The target was a homing endonuclease LAGLIDADG domain-containing protein.

Target sequence: MLSEDYIIGLVDGEGSFYVRLNEDIRRRNKVELKFSVKLRHQDKEILEELQKSFGCGKIYLQKDRRPNHTDCYRFEVNNKKDIAEKVIPFFEKNPPKIQSRKKDFDLFKQIADLSQMTELNMEKINLLKQEMHWGLAVYGKTVRTVGNQ

Starting minibinder sequence: QRLYAPFAALREIFPDKDDFIAFVNSPEFDRLSKLIREAMANGEIDKNGRMTLDQAREFLRRAAQ

Predicted structure:
């Protein structure tokens, strides 16, 4: 198992907290949450140790079709139960040290907590997501609430 | 006067990111959201929630009470 300090350093460098909002009335899952770490294929063993340390998540091969580029593996946790019970408690105890990562985690946790309520406050969730590093679209101008691409 | 989409004026009122996040998490935001929805439904403001900055400040004042 990897040490807590090692995981914090790895996530500061290679980790991602991601939120996707789906307001399509046909979608049951309005808020999608993901924690991920991507490493080159030769470092897959580190991702296997992450999986053991968290006790959850899946590892995917991500092929890189560009010439002279190496395939990658991606560790992902996108199950809401595992996010709430395993990922979030780890980073509450062991916050990311890079301030932008810590702010993204804090917002990710706030959105995760809101997403578990009986009645979803999608206005609040959307405003908080817009403050995350990856959600820079200004509310009311260019909003990409579904398929944040 | 310039018109803002719902909640867009909040960025002008709370230009600091941490203050904005704190307000969005507050009970005052919940009251503000309700006041704006009611105002849209009853015709006090545009049905799409567009408002001037002065109107946004007035809704905020009501929400603080």
């Amino acid at each position: 198992m990897l040490s807590e300090d090692y995981i914090i350093g790895l996530v500061d460098g290679e980790g991602s907290f991601y939120v996707r909002l789906n307001e399509d009335i046909r979608r049951r899952n309005k808020v999608e949450l993901k924690f991920s770490v991507k490493l080159r294929h030769q470092d897959k063993e580190i991702l296997e140790e992450l999986q053991k340390s968290f006790g959850c998540g899946k590892i995917y091969l991500q092929k890189d079709r560009r010439p002279n580029h190496t395939d990658c593996y991606r560790f992902e946790v996108n199950n809401k139960k595992d996010i709430a019970e395993k990922v979030i408690p780890f980073f509450e105890k062991n916050p990311p040290k890079i301030q932008s990562r810590k702010k993204d985690f804090d917002l990710f946790k706030q959105i995760a907590d809101l997403s578990q309520m009986t009645e979803l406050n999608m206005e609040k969730i959307n405003l908080l997501k817009q403050e995350m590093h990856w959600g820079l679209a200004v509310y009311g101008k260019t909003v990409r609430t579904v398929g944040n691409q | 006067q310039r018109l803002y989409a719902p909640f867009a004026a909040l960025r002008e009122i709370f230009p600091d990111k941490d203050d904005f996040i704190a307000f969005v998490n507050s009970p005052e935001f919940d009251r503000l959201s309700k006041l704006i929805r009611e105002a849209m439904a009853n015709g006090e403001i545009d049905k799409n929630g567009r408002m001037t900055l002065d109107q946004a400040r007035e809704f905020l004042r009501r929400a603080a009470q």

All structures and binding effects here were computed rather than measured, and could be mistaken.

## Trial 1: Ala8 and Arg11

Once the binder took asparagine in place of Ala8 and glutamine in place of Arg11, both in helix 1, it was predicted to bind more loosely. Ala8 had made no steady contact, but Arg11 had formed a salt bridge with the target's Glu131, which neutral glutamine cannot do. The lost charge was a plausible cause, though the variant had no reliable placement on the target. The starting design remained the incumbent.

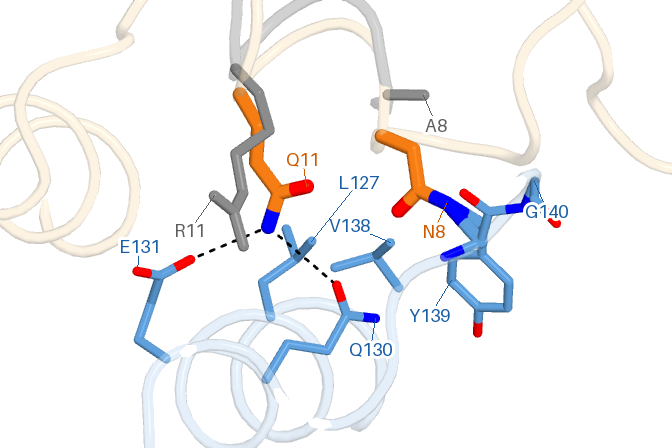
Glutamine for Arg11 and asparagine for Ala8 near the target's Glu131 and Gly140, with old side chains gray, new ones orange and target residues blue. Dashes in these pictures mark polar contacts in a single prediction; a bond that most other predictions lack is treated as absent in the text.

## Trial 2: Asp18 and Ile21

Next came lysine in place of Asp18 and asparagine in place of Ile21, in helix 2: a large predicted regression from the incumbent. Asp18 had grazed the target's Lys103, while Ile21 had rested against its Leu107 and Glu131. No convincing complex emerged. Either a positive charge beside Lys103 or a polar amide beside a leucine could have been responsible, and both edits were dropped.

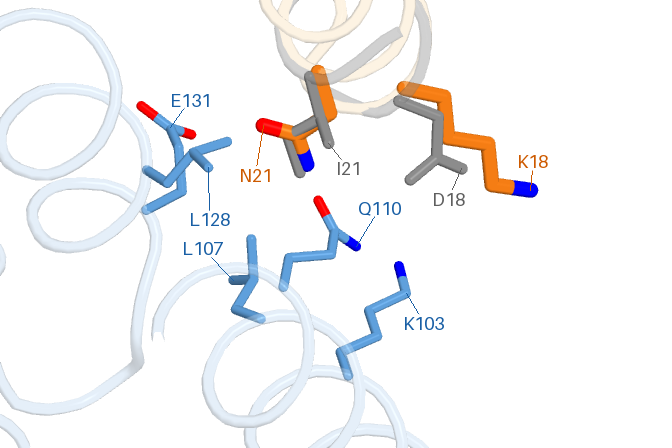
Asparagine for Ile21 and lysine for Asp18, overlaid on the earlier pose beside the target's Lys103, Leu107 and Glu131.

## Trial 3: Ala5 and Phe20

When the binder carried glutamate in place of Ala5 and tyrosine in place of Phe20, its predicted affinity rose. Loop position 5 made no steady contact either way. In helix 2, Phe20 had lain against the target's Leu127 and Glu131; the binder shifted, and tyrosine kept only Glu131. These contacts did not explain the gain, but both edits entered the incumbent.

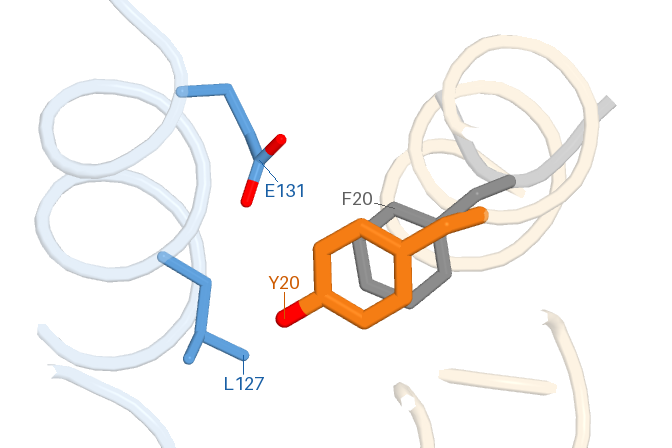
Tyrosine for Phe20, with the target's Leu127 and Glu131.

## Trial 4: Ala8

Glycine in place of Ala8 appeared to have essentially no effect on predicted binding. Neither residue held a steady contact with the target, so this methyl group on helix 1 seemed dispensable. The incumbent kept alanine.

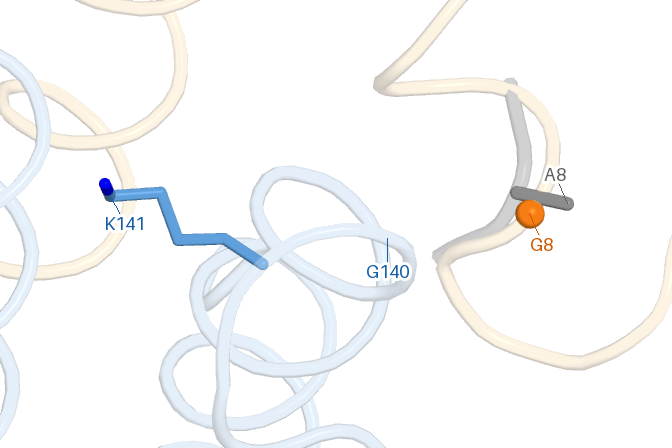
Glycine for Ala8, near the target's Gly140 and Lys141.

## Trial 5: Ala8 and Asp30

With glutamine in place of Ala8 and valine in place of Asp30, the interaction was predicted to be strongly disfavoured. Asp30, in helix 3, had formed a salt bridge with the target's Lys124. Valine offers no charge and suits helices poorly, though a longer side chain at position 8 might also have interfered. The variant could not be placed with confidence and was set aside.

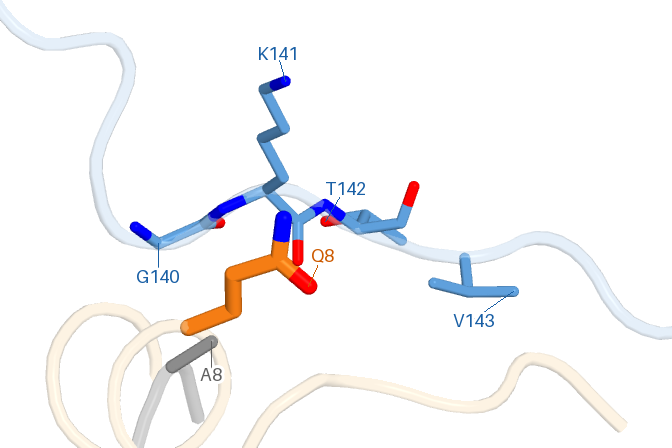
Glutamine for Ala8, overlaid on the earlier pose near the target's Gly140, Lys141 and Thr142.

## Trial 6: Phe7 and Lys17

Once tyrosine in place of Phe7 and serine in place of Lys17 were introduced, the binder was predicted to bind more tightly. At loop position 7, tyrosine preserved the ring's packing against the target's Glu123 and Leu127 and added a hydrogen bond to Glu123. In helix 2, Lys17 had leaned on the target's Glu131 and bonded to its backbone; serine hydrogen-bonded to both Glu131 and Lys103.

A hydroxyl can donate and accept hydrogen bonds, which may suit a spot between opposite charges. The binder also shifted, bringing its Arg11 snugly against Glu131. Both edits were carried forward, with the credit undivided.

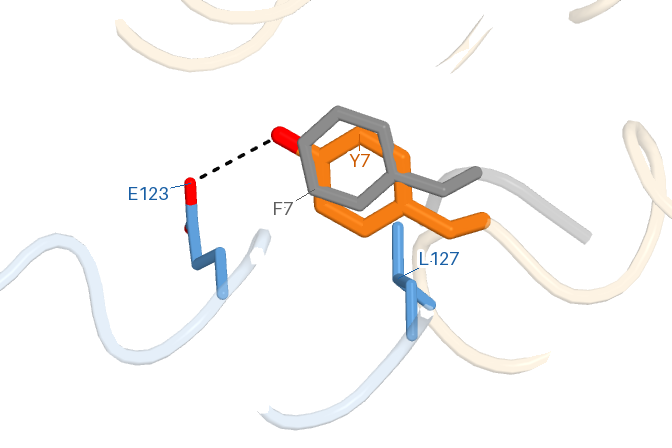
Tyrosine for Phe7, with the target's Glu123 and Leu127.

## Trial 7: Phe29 and Arg37

The next entry had glycine in place of Phe29 and leucine in place of Arg37, and it marked a steep predicted regression. Glycine gave up the ring's packing against the target's Lys124 and Leu127, and may have loosened helix 3. Leucine only brushed the target's Glu123, where arginine had made a salt bridge. The binder moved, and its Ser33 lost a hydrogen bond to Glu123 too. Neither edit was kept.

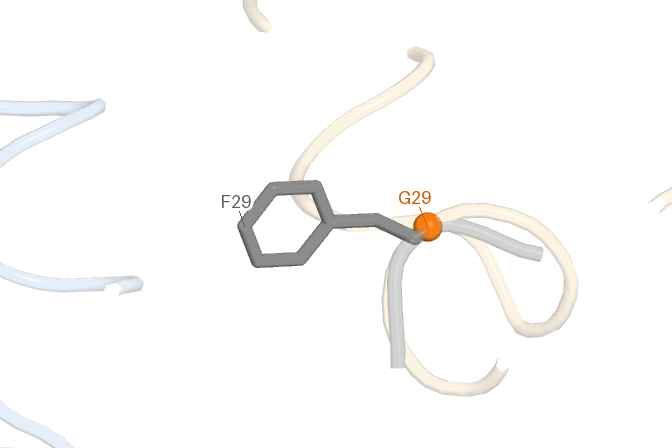
Glycine for Phe29, with the old binder overlaid on the new pose and no target residue near enough to draw.

## Trial 8: Glu28 and Phe59

Given valine in place of Glu28, in helix 3, and leucine in place of Phe59, in helix 4, the binder's predicted affinity rose. Neither position steadily touched the target before or after. The pose changed, and the binder's Ser33 actually lost its hydrogen bond to the target's Glu123, so the contacts left this gain unexplained. The pair joined the incumbent.

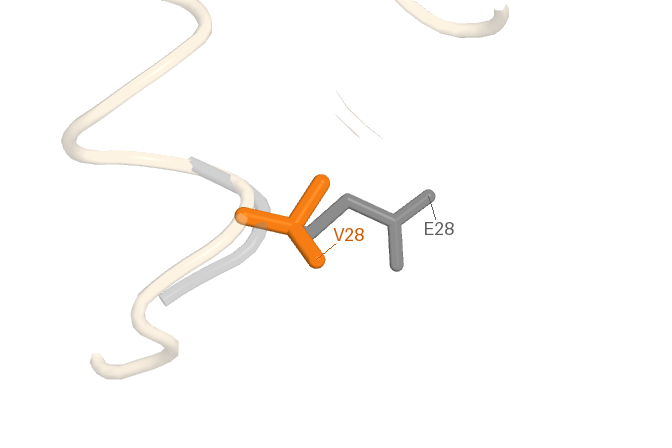
Valine for Glu28, with no target residue close enough to show.

## Trial 9: Ile21 and Asn25

Phenylalanine in place of Ile21, together with glutamate in place of Asn25, appeared to impair predicted binding severely. Ile21 had fitted against the target's Leu107 and Glu131, and Asn25 had hydrogen-bonded to its Gln110. No dependable pose remained. The ring may have been too bulky, or the new charge unwelcome, and the incumbent stood.

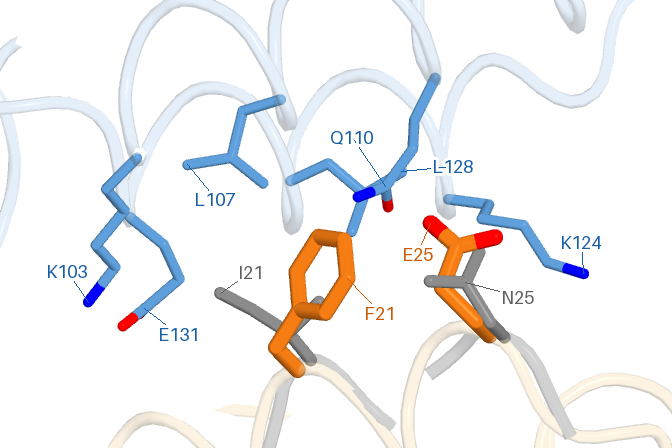
Phenylalanine for Ile21 and glutamate for Asn25, overlaid on the earlier pose by the target's Leu107, Gln110 and Glu131.

## Trial 10: Ser17 and Asn25

With glutamate in place of Ser17 and histidine in place of Asn25, the modelled interaction was heavily disfavoured. Histidine kept the hydrogen bond to the target's Gln110 and added packing against Gln110 and Leu128. Glutamate, however, traded serine's hydrogen bonds for a negative charge close to the target's Glu131. The binder's Asp18 also lost a salt bridge it had by then formed with the target's Lys103. Repulsion looked the likelier cause, and both edits were discarded.

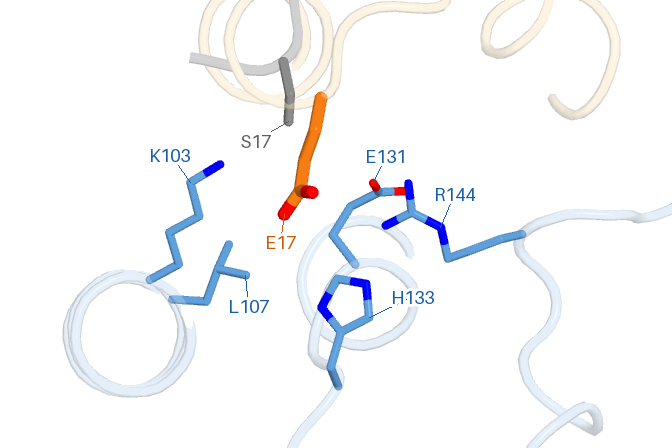
Glutamate for Ser17, with the target's Lys103 and Glu131.

## Trial 11: Ile36

Once the binder had lysine in place of Ile36, it was predicted to hold the target more tightly. Isoleucine had made no steady contact from helix 3, whereas the long, positive lysine reached the target's Glu123 and formed a salt bridge. The binder's Ser33 regained its hydrogen bond to Glu123, while Arg37 gave up its own salt bridge there. Position 36 was apparently the better place from which to meet that acid, and this variant became the incumbent.

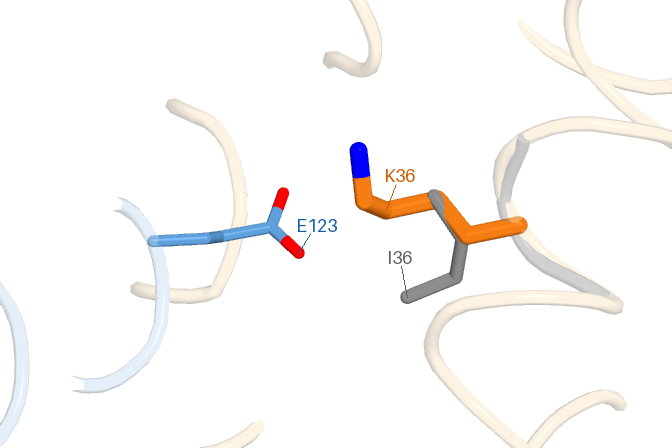
Lysine for Ile36 beside the target's Glu123, with the old binder overlaid on the new pose.

## Trial 12: Ser17

Then came glutamate in place of Ser17 on its own: a large predicted regression from the incumbent. It packed against the target's Lys103 and made a salt bridge with it, but again sat near the target's Glu131. That repulsion, along with the loss of serine's hydrogen bonds, seemed to outweigh the new attraction. A charge has to suit all its neighbours. Serine stayed.

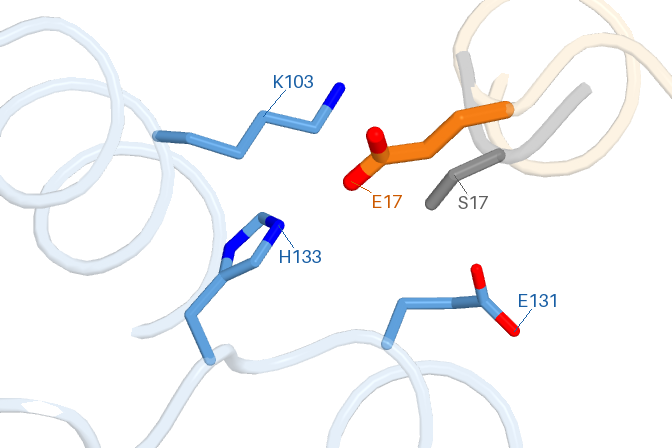
Glutamate for Ser17, near the target's Lys103, Glu131 and His133.

## Trial 13: Tyr7 and Lys36

When the binder went back to phenylalanine in place of Tyr7 and isoleucine in place of Lys36, its predicted affinity fell. The ring still lay against the target's Glu123 and Leu127, but Glu123 lost both the tyrosine's hydrogen bond and the lysine's salt bridge. The binder's Arg37 resumed its pairing with Glu123, apparently without making up the difference. The incumbent was retained.

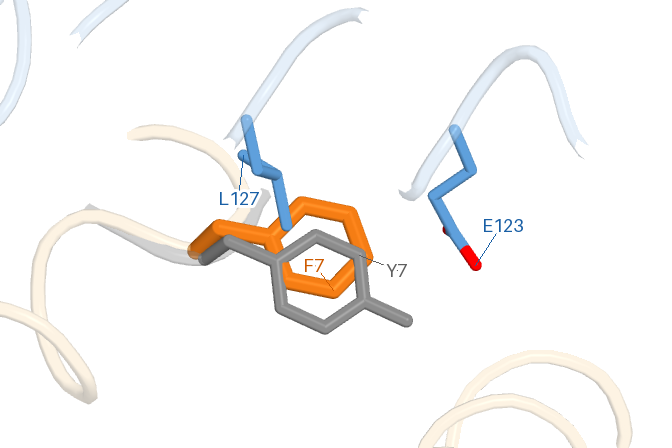
Phenylalanine for Tyr7, with the target's Glu123 and Leu127.

## Trial 14: Ile21

Tyrosine in place of Ile21 appeared to damage predicted binding badly. This edit alone left no credible complex, where isoleucine had nestled against the target's Leu107 and Glu131. Taken with the earlier asparagine and phenylalanine variants, which each carried another edit, it suggested a site needing a compact, nonpolar side chain. Isoleucine stayed.

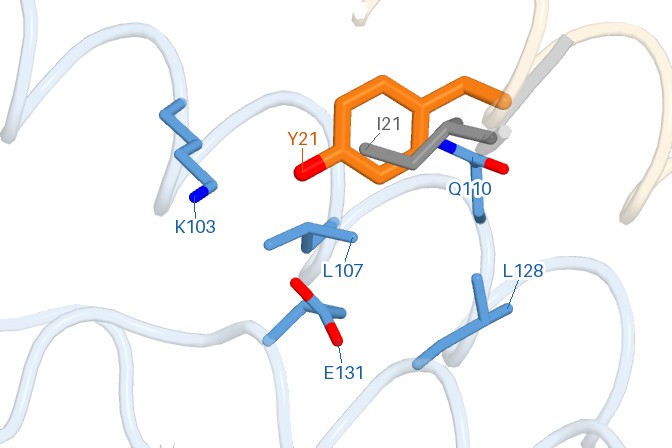
Tyrosine for Ile21, among the target's Leu107, Leu128 and Glu131.

## Trial 15: Glu5 and Arg11

With aspartate in place of Glu5 and asparagine in place of Arg11, the computed interaction was disfavoured. Position 5 still had no steady partner. Arginine's salt bridge and packing with the target's Glu131 disappeared, and in a shifted pose asparagine touched and hydrogen-bonded to the target's Lys141 instead. As with glutamine earlier, a neutral amide seemed a poor substitute for the charge, though neither was tested alone. The edits were not kept.

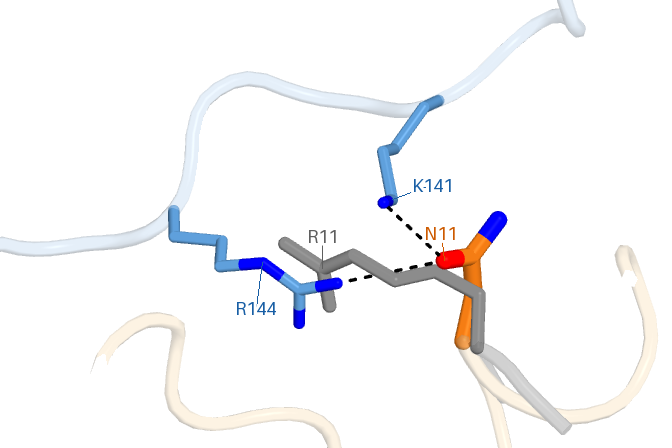
Asparagine for Arg11 near the target's Lys141 and Arg144, with the old binder overlaid on the new pose.

## Trial 16: Ser17 and Arg37

Once alanine in place of Ser17 and tryptophan in place of Arg37 were introduced, the binder was expected to bind more loosely. Tryptophan packed against and hydrogen-bonded to the target's Glu123, which arginine now only skimmed. Alanine, lacking a hydroxyl, lost the hydrogen bonds to the target's Lys103 and Glu131. That loss may have outweighed anything tryptophan offered, and the incumbent held.

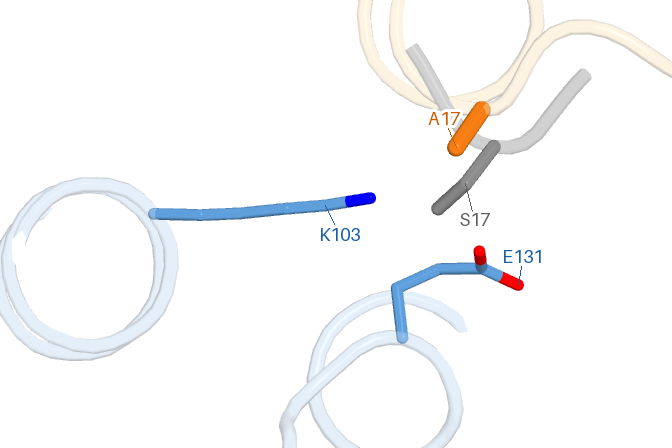
Alanine for Ser17, with the target's Lys103 and Glu131.

## Trial 17: Asn25

The next entry was leucine in place of Asn25, with no appreciable predicted change from the incumbent. The hydrogen bond to the target's Gln110 gave way to packing against Gln110 and Leu128. With both a polar and a nonpolar neighbour, this position seemed able to use either chemistry. Asparagine was retained.

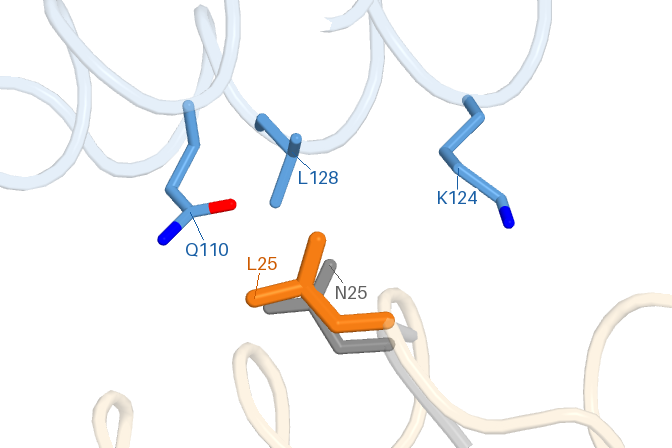
Leucine for Asn25, with the target's Gln110, Lys124 and Leu128.

## Trial 18: Tyr7 and Val24

When the binder carried isoleucine in place of Tyr7 and aspartate in place of Val24, its predicted affinity fell sharply. Tyr7 had supplied a ring against the target's Leu127 and a hydrogen bond to its Glu123. Val24, in helix 2, had sat among the target's Lys124, Leu127 and Leu128, where burying a charge would probably be costly. Either edit could explain why no trustworthy pose was found, and both were rejected.

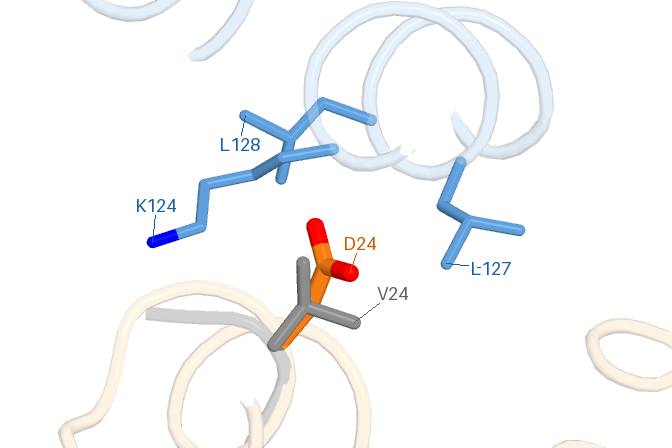
Aspartate for Val24, overlaid on the earlier pose by the target's Lys124, Leu127 and Leu128.

## Trial 19: Ala8 and Tyr20

Glycine in place of Ala8, with aspartate in place of Tyr20, appeared to weaken predicted binding greatly. The variant had no well-defined position on the target. Glycine alone had been harmless in an earlier incumbent, so suspicion fell on aspartate, which removed the ring lying against the target's Glu131 and probably brought a like charge near it. The incumbent was unchanged.

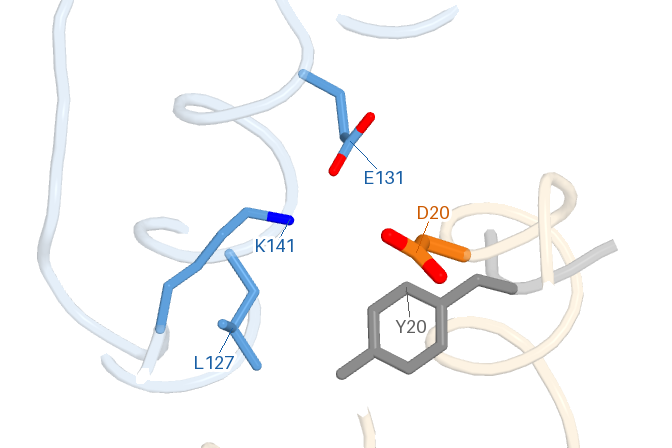
Aspartate for Tyr20, near the target's Leu127, Glu131 and Lys141.

## The design and its target

The best design overall came from trial 11. It carried Glu5, Tyr7, Ser17, Tyr20, Val28, Lys36 and Leu59, had a confidently modelled interface, and was predicted to bind far better than the starting design.

Final sequence: QRLYEPYAALREIFPDSDDYIAFVNSPVFDRLSKLKREAMANGEIDKNGRMTLDQARELLRRAAQ

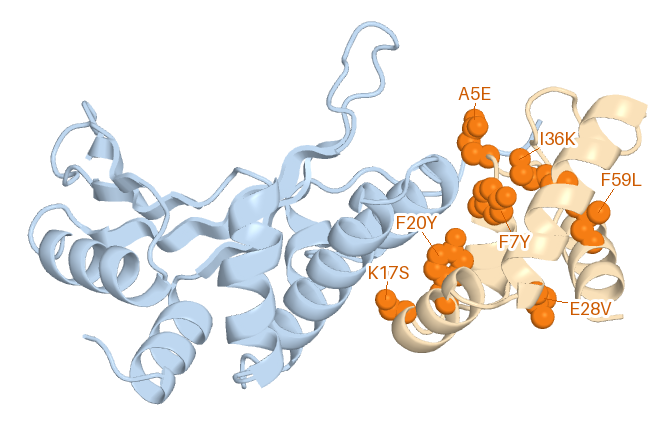
The final complex, with the target pale blue, the binder pale orange and side chains that differ from the start as orange spheres.

The predictions favoured a nonpolar centre laid against the target's helices. The binder's Ile21 met Leu107, its Val24 met Leu127 and Leu128, and its aromatic Tyr7 and Phe29 also covered Leu127. Position 21 appeared to need a compact aliphatic side chain, while position 25 accepted asparagine or leucine.

Around that centre, they favoured a partner for each target charge. Glu123 was met by the binder's Lys36 and the hydroxyls of Tyr7 and Ser33, Glu131 by its Arg11 and the ring of Tyr20, Lys124 by its Asp30, and Lys103 by its Asp18. Between the target's Lys103 and Glu131, the small, neutral hydroxyl of Ser17 fared best.

The clearest things to avoid were glutamate at binder position 17 and tyrosine at 21, each predicted to be very damaging alone. Paired edits also argued, less directly, against aspartate at 20 or 24, stripping the ring from 29, and removing the charge at 11 or 30.